Interviewer: How does a nanobody grip a site that mixes greasy side chains, charges and exposed backbone? The target is a Flavobacterium polymerase beta nucleotidyltransferase domain-containing protein.

Target sequence: MLSKSQLHIIIETLKPYHPKKIGLFGSVARNEENIESDIDILFSLHKPIGLFTLSKIHFELEEKLHRKVDLISENGLNKFIKEKVLKEVRYFYEN

Starting nanobody: DVQLVESGGGLVQPGGSLRLSCAASGRTSSIFIMGWFRQAPGKEREFVVAIFKGGVLVDAVSLEGRFTISRDNAKNTVYLQINSLRPEDTAVYYCASLTNRGVIDFDKPSSYNYWGQGTLVTVSS

Here is the predicted structure of the unmutated complex.
Amino acid sequence: MLSKSQLHIIIETLKPYHPKKIGLFGSVARNEENIESDIDILFSLHKPIGLFTLSKIHFELEEKLHRKVDLISENGLNKFIKEKVLKEVRYFYEN
Amino acid sequence: DVQLVESGGGLVQPGGSLRLSCAASGRTSSIFIMGWFRQAPGKEREFVVAIFKGGVLVDAVSLEGRFTISRDNAKNTVYLQINSLRPEDTAVYYCASLTNRGVIDFDKPSSYNYWGQGTLVTVSS
Repeated sequence: MLSKSQLHIIIETLKPYHPKKIGLFGSVARNEENIESDIDILFSLHKPIGLFTLSKIHFELEEKLHRKVDLISENGLNKFIKEKVLKEVRYFYEN
Repeated sequence: DVQLVESGGGLVQPGGSLRLSCAASGRTSSIFIMGWFRQAPGKEREFVVAIFKGGVLVDAVSLEGRFTISRDNAKNTVYLQINSLRPEDTAVYYCASLTNRGVIDFDKPSSYNYWGQGTLVTVSS
């Protein structure tokens, strides 16, 4: 379970880029996380962004959350893992 | 429209536990977040815990994990388990629901569309 401040950080950091959906997957989504677990975030946007912008968002999230973040776009999922990730993802923002 | 009905409030001793229920009816498919708030005498309504439609759980850190939320989708019902009760937990507990899937302030009462009548929890001092 993430705190309300952690969810606020994720939503507010992604909001300027007009997210379509934001969700959690991996150990946090399965409630298997510990204090040092990565935060695995799946997102999709209404409009694509470049790799520089993606790196900037990733850096900002890790700085604000003080945790390692795995930030993955839905369109960037490998087809062999996509089905598994989409089955476990838990969305907390949709627009 | 969504209707919310709380139940399970009552008088408990310090250190005890209580489980509150909130049954939702009406247009329940529109619900994105189900949350619990509480209001102590003379205080503003404050966020306790919520569950997102996708299953994400969020709580108020100040409650030290003593409050947990669970959901029975078949019954359109959420539950609030309150453990290790203290006199300062005495309040009217409200269930609320919210339909805005792009909400940022999910911990503010003003973000919620529908409210239950409230159920009183009294912890004896």

Designer: It starts with hydrophobic residues against the target's Leu7, Ile11, Leu24 and Phe92, flanked by salt bridges to its Lys4 and Glu94. All structures and binding changes here are computed, not measured. Numbering is sequential, not by an antibody scheme.

Interviewer: Take the binder with tyrosine in place of Phe32, serine for Gly54, lysine for Leu57 and alanine for Gly102.

Designer: On the target, the originals respectively touch Phe92, graze Arg90 and Tyr91, meet Met1, and bond to Glu94's backbone. Predicted affinity rises, making this variant the reference, the design that mutations build on. Tyr32 hydrogen-bonds to target Glu94 and the backbone of Phe92 and Tyr93, and Ser54 to Tyr91's backbone. Lys57 still meets Met1, while Ala102 trades its backbone bond for contact with target Tyr93 and Asn95. The hydroxyls plausibly help by satisfying the strand's polar groups, though no mutation is isolated.

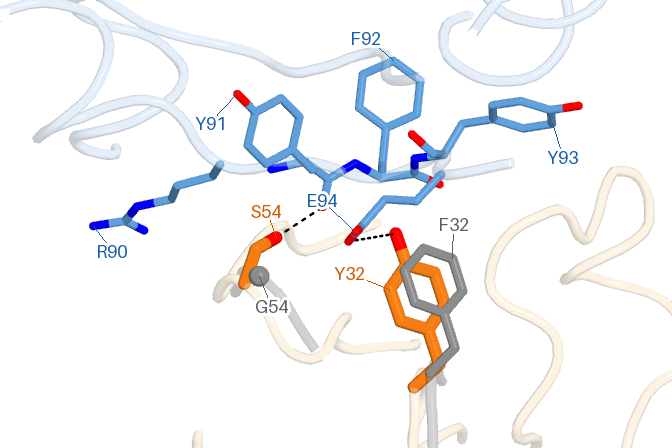
Tyrosine for Phe32 and serine for Gly54 beside target Arg90 to Glu94, with old side chains gray, new ones orange and target residues blue. In every panel, a dashed line is a polar contact in that particular model; the description keeps to bonds found in a majority of the models.

Interviewer: What about isoleucine in place of Val56, and aspartate for both Ile104 and Asn113?

Designer: Val56 contacts target Leu24, Arg90 and Phe92; Ile104 meets Ile11 and Lys15; Asn113 has no lasting partner. The variant scores above the reference and replaces it. Ile56 keeps the same neighbors, Asp113 stays uninvolved, and Asp104 adds a salt bridge to target Lys15, a likely contributor.

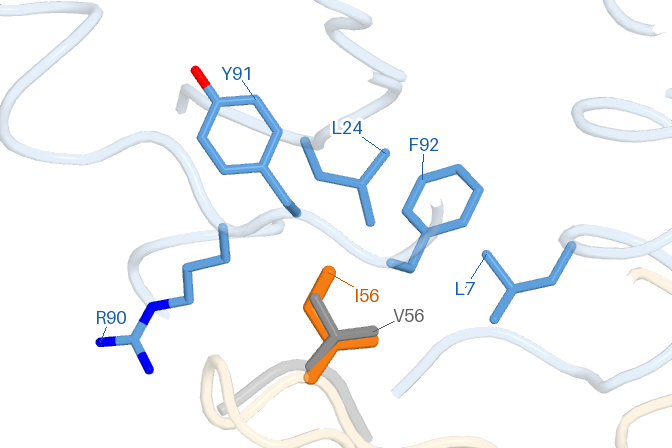
Isoleucine for Val56 near target Leu24, Arg90 and Phe92.

Interviewer: Leucine in place of Ser54, threonine for Val58, isoleucine for Val103 and tyrosine for Asp107?

Designer: Ser54 bonds to the target strand, Val58 covers Ser3, Lys4 and Leu7, Val103 grazes Ile11 and Tyr93, and Asp107 engages Lys4 and His8. The calculation strongly disfavors this, finding no reliable placement. Losing polar anchors may matter.

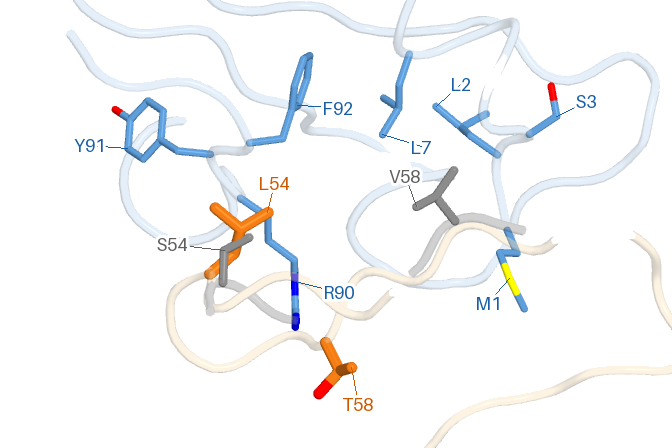
Leucine for Ser54 and threonine for Val58, overlaid on the reference pose near target Leu7 and Tyr91.

Interviewer: Alanine in place of Ser54, arginine for Gly55 and glycine for Asp59?

Designer: Ser54 bonds to target Tyr91, Gly55 skims Arg90, and Asp59 pairs with the backbone of Leu2 and Lys4. Predicted affinity falls sharply, and the pose is uncertain. Glycine's flexibility could loosen that pairing.

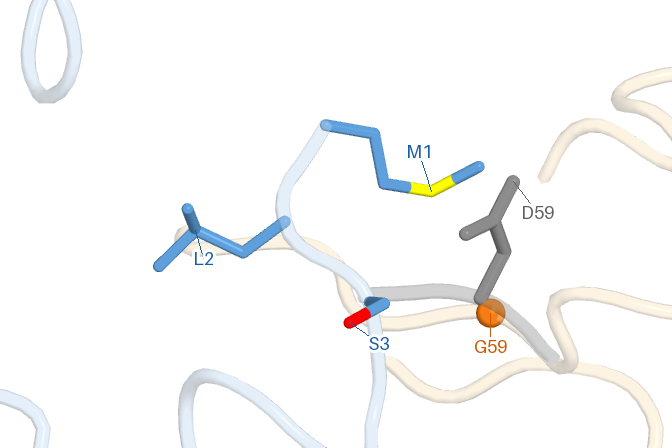
Glycine for Asp59 beside target Met1 to Ser3.

Interviewer: And glutamine in place of Lys57, tryptophan for Asp59 and leucine for Val103?

Designer: Lys57 and Asp59 rest against target Met1, while Val103 is peripheral. This scores far below the reference, without a dependable structure. Tryptophan might crowd the target's N-terminus.

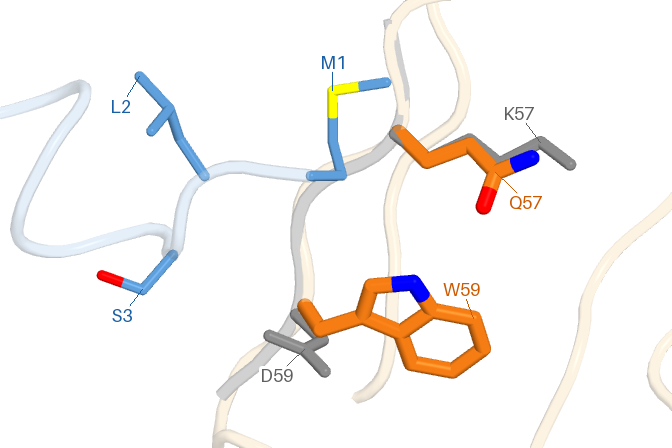
Tryptophan for Asp59 and glutamine for Lys57 near target Met1 to Ser3.

Interviewer: How about valine in place of Ile56, isoleucine for Val103 and methionine for Phe106?

Designer: Ile56 meets target Leu24, Val103 brushes Tyr93, and Phe106 spans Lys4, Leu7, His8 and Ile11. The set is predicted to be highly deleterious, leaving no trustworthy pose. That helix face may need a flat, rigid ring.

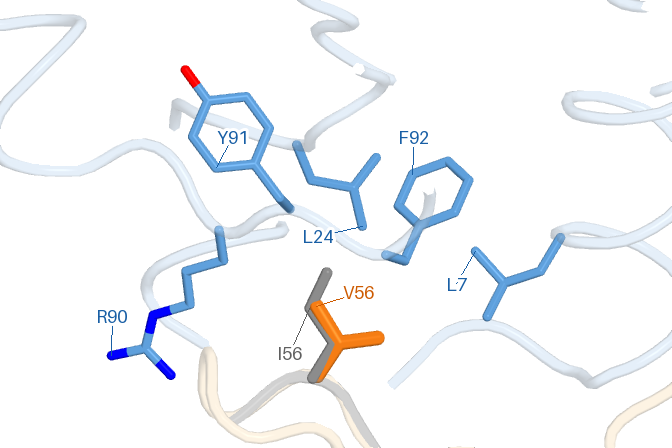
Valine for Ile56 near target Leu24 and Phe92.

Interviewer: Leucine in place of both Val58 and Phe106, asparagine for Asp104 and glycine for Asp107?

Designer: All four hold the target helix running from Lys4 to Lys15. The variant is far inferior by the score. It relocates, with Leu58 on target Ile81 and Val85, Asn104 near Leu51, and Leu106 on Ile72 and Leu77. Removing the ring and two salt bridges probably undermines the original site.

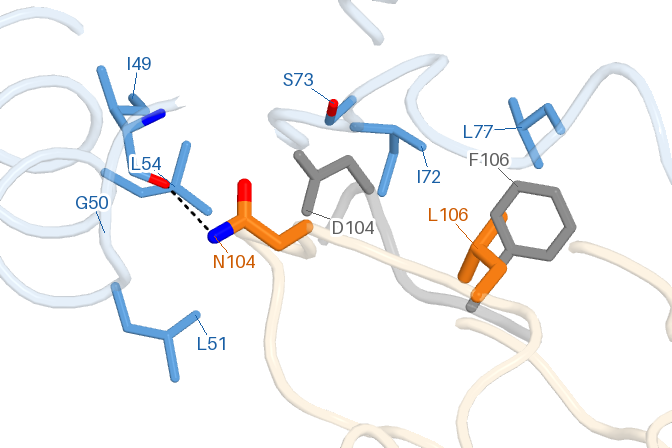
Asparagine for Asp104 and leucine for Phe106 near target Leu51, Ile72 and Leu77, with the reference overlaid on the variant's pose.

Interviewer: Arginine in place of Ser54, proline for Gly55 and glutamine for Asp107?

Designer: The first two adjoin target Arg90, and Asp107 pairs with Lys4. Predicted affinity drops steeply, with no clear docking. Arginine might repel Arg90, and proline might distort the loop.

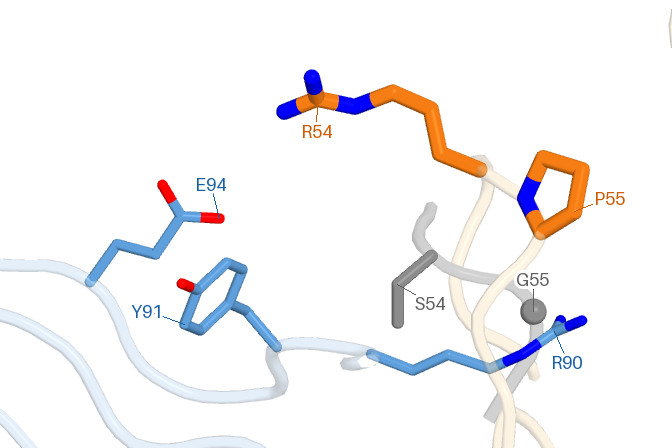
Arginine for Ser54 and proline for Gly55, overlaid on the reference pose near target Arg90 and Tyr91.

Interviewer: Consider leucine in place of both Phe52 and Phe106, with glycine for Asp104.

Designer: Phe52 bridges target Leu7 and Phe92, Phe106 covers the helix, and Asp104 pairs with Lys15. This is heavily disfavored by the calculation, and its placement is unresolved. Leucines may underfill the space the rings occupy.

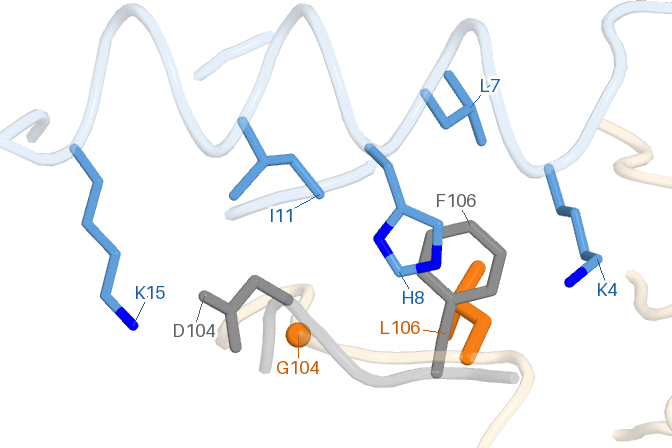
Leucine for Phe106 and glycine for Asp104, overlaid on the reference pose by target Leu7, His8 and Lys15.

Interviewer: What of restoring phenylalanine in place of Tyr32, glycine for Ser54, valine for Ile56 and isoleucine for Asp104?

Designer: The first three line the target strand, and Asp104 engages Lys15. The variant scores far lower. It stays at the site, but loses the hydroxyl bonds and that salt bridge, suggesting these polar contacts matter collectively.

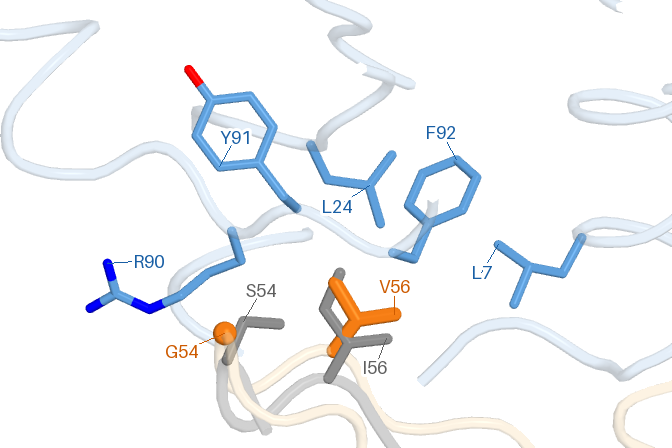
Valine for Ile56 and glycine for Ser54 near target Leu24, Arg90 and Tyr91.

Interviewer: Glutamine in place of both Val58 and Phe106, with tyrosine for Asp59?

Designer: Val58 and Phe106 share target Leu7, and Asp59 holds the N-terminal backbone. Computed affinity falls greatly, with no settled pose. Polar amides probably suit that greasy patch poorly.

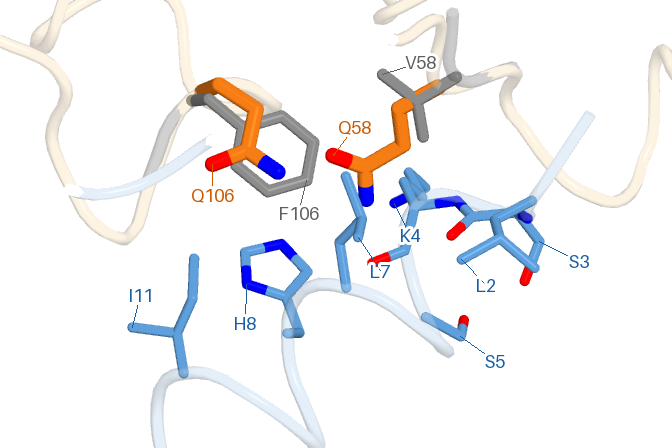
Glutamine for Val58 and Phe106, overlaid on the reference pose around target Lys4 and Leu7.

Interviewer: Glycine in place of Ser30, serine for Met34 and glutamine for Asn100?

Designer: None touches the target consistently. The combination is predicted to be beneficial and becomes the reference. The new residues also lack steady partners, and Asp104 loses contact with target Ile11, so the contacts don't explain the gain.

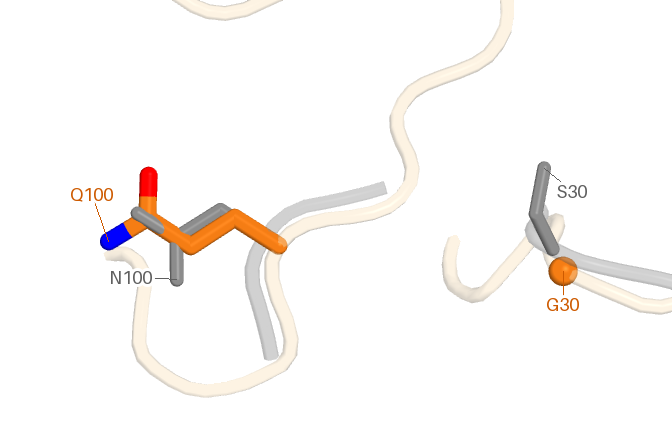
Glycine for Ser30 and glutamine for Asn100, with no target residue close enough to draw.

Interviewer: Methionine in place of Phe52, isoleucine for Ala102 and glutamine for Asp104?

Designer: Phe52 meets target Leu7 and Phe92, Ala102 touches Tyr93 and Asn95, and Asp104 pairs with Lys15. This is much inferior by the score, with no credible placement. Lost charge or added bulk could be responsible.

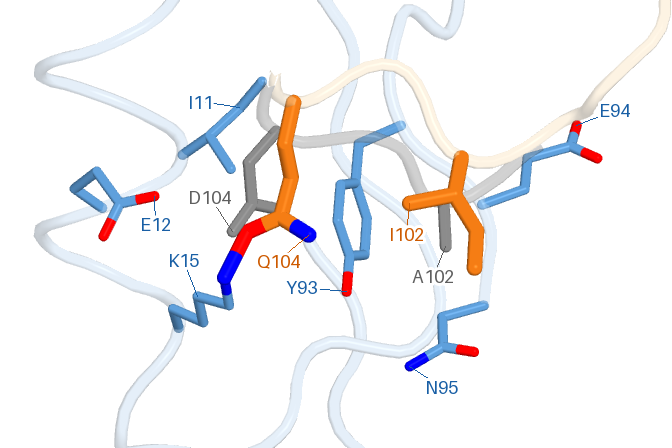
Glutamine for Asp104 and isoleucine for Ala102 near target Lys15 and Tyr93.

Interviewer: And tryptophan in place of Tyr32, tyrosine for Lys57 and proline for Val103?

Designer: Tyr32 bonds to target Tyr93 and Glu94, Lys57 to Leu2's backbone, and Val103 skims Ile11. The calculation strongly disfavors the variant. Trp32 spreads across target Tyr91 to Glu94 without those hydrogen bonds. Ala102 gains a backbone bond to Glu94, but binder positions 57 and 59 lose theirs. Broader packing apparently cannot compensate.

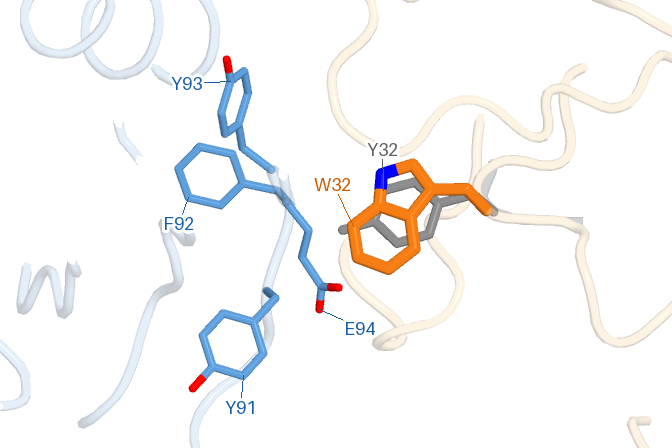
Tryptophan for Tyr32 beside target Tyr91 to Glu94.

Interviewer: Asparagine in place of Tyr32, tyrosine for Phe52, and leucine for both Ala102 and Phe106?

Designer: Tyr32 and Phe52 share target Phe92, Ala102 meets Tyr93, and Phe106 lies along the helix. Predicted affinity plunges, and no firm pose emerges. Altering three aromatic contacts may disrupt the fit.

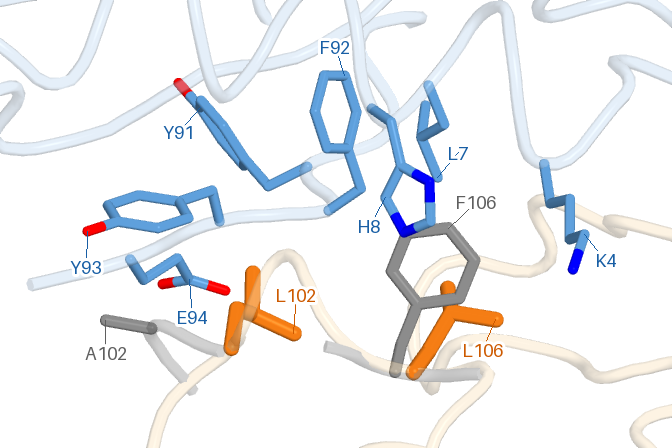
Leucine for Ala102 and Phe106, overlaid on the reference pose near target Leu7 and Tyr93.

Interviewer: Phenylalanine in place of Tyr32, proline for Asp104 and threonine for Asp107?

Designer: These make polar contacts with target Glu94, Lys15 and Lys4, respectively. The variant scores far below the reference and cannot be placed reliably. Losing a hydroxyl and two charges is a plausible cause.

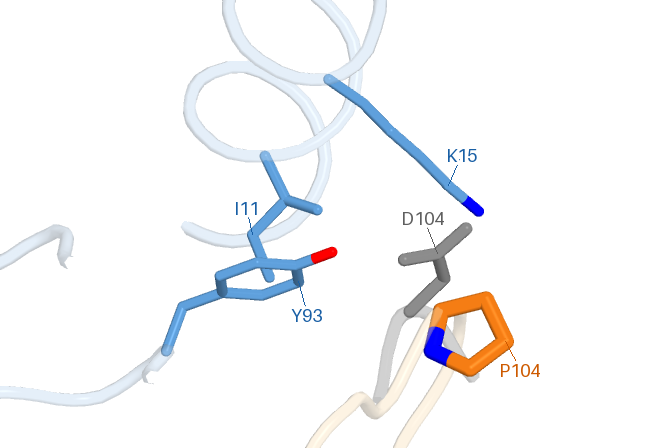
Proline for Asp104, overlaid on the reference pose near target Ile11 and Lys15.

Interviewer: Threonine in place of Ile56, tyrosine for Asp104, isoleucine for Phe106 and glutamate for Asp107?

Designer: Ile56 contacts target Leu24 and Arg90, and the others grip the helix. These mutations are predicted to be severely deleterious, with the pose undetermined. Glutamate preserves one charge, but perhaps cannot offset the reshaped helix contacts.

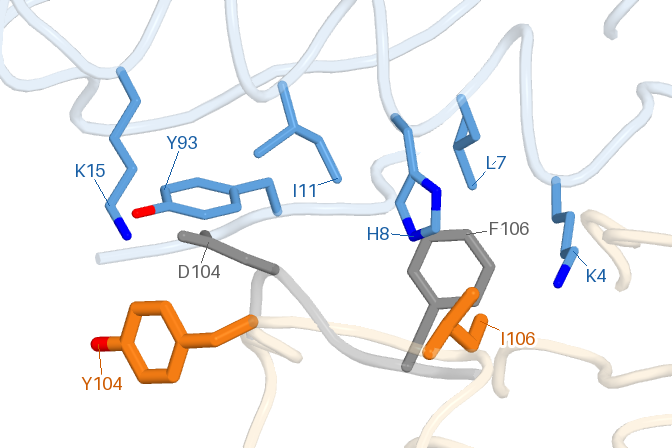
Tyrosine for Asp104 and isoleucine for Phe106, overlaid on the reference pose by target His8, Ile11 and Lys15.

Interviewer: Alanine in place of Ser54, valine for Arg101 and glutamate for Ala102?

Designer: Ser54 bonds to target Tyr91, Arg101 forms a salt bridge with Glu94, and Ala102 touches Tyr93 and Asn95. Predicted affinity falls a long way, without a convincing pose. The more negative loop may repel Glu94.

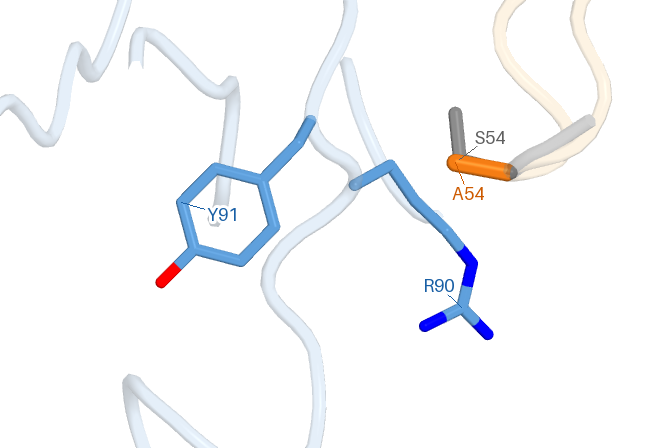
Alanine for Ser54 near target Arg90 and Tyr91.

Interviewer: Which design comes out best?

Designer: The reference carrying Gly30, Tyr32, Ser34, Ser54, Ile56, Lys57, Gln100, Ala102, Asp104 and Asp113. It scores far above the start, with a confidently predicted interface.

Final sequence: DVQLVESGGGLVQPGGSLRLSCAASGRTSGIYISGWFRQAPGKEREFVVAIFKSGIKVDAVSLEGRFTISRDNAKNTVYLQINSLRPEDTAVYYCASLTQRAVDDFDKPSSYDYWGQGTLVTVSS

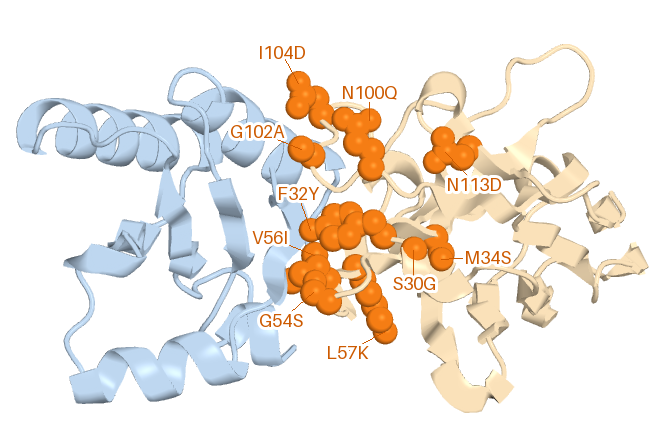
The final complex, target pale blue and binder pale orange, with side chains that differ from the start as orange spheres.

Interviewer: What does this target want from a binder?

Designer: The predictions favor a hydrophobic center of Phe52, Ile56, Val58 and Phe106 against the target's Leu7, Ile11, Leu24 and Phe92. Around it they favor complementary charges: Asp104 and Asp107 facing target Lys15 and Lys4, and Arg101 facing Glu94. Hydroxyls on Tyr32 and Ser54 bond to the target strand, small Ala102 sits alongside, and the backbone of Lys57 and Asp59 pairs with the target's N-terminus.

Because the mutations come in groups, each preference is an inference. Still, the predictions argue against combinations that replace the central rings, strip those hydroxyls or charges, or put glycine or a bulky aromatic at binder position 59.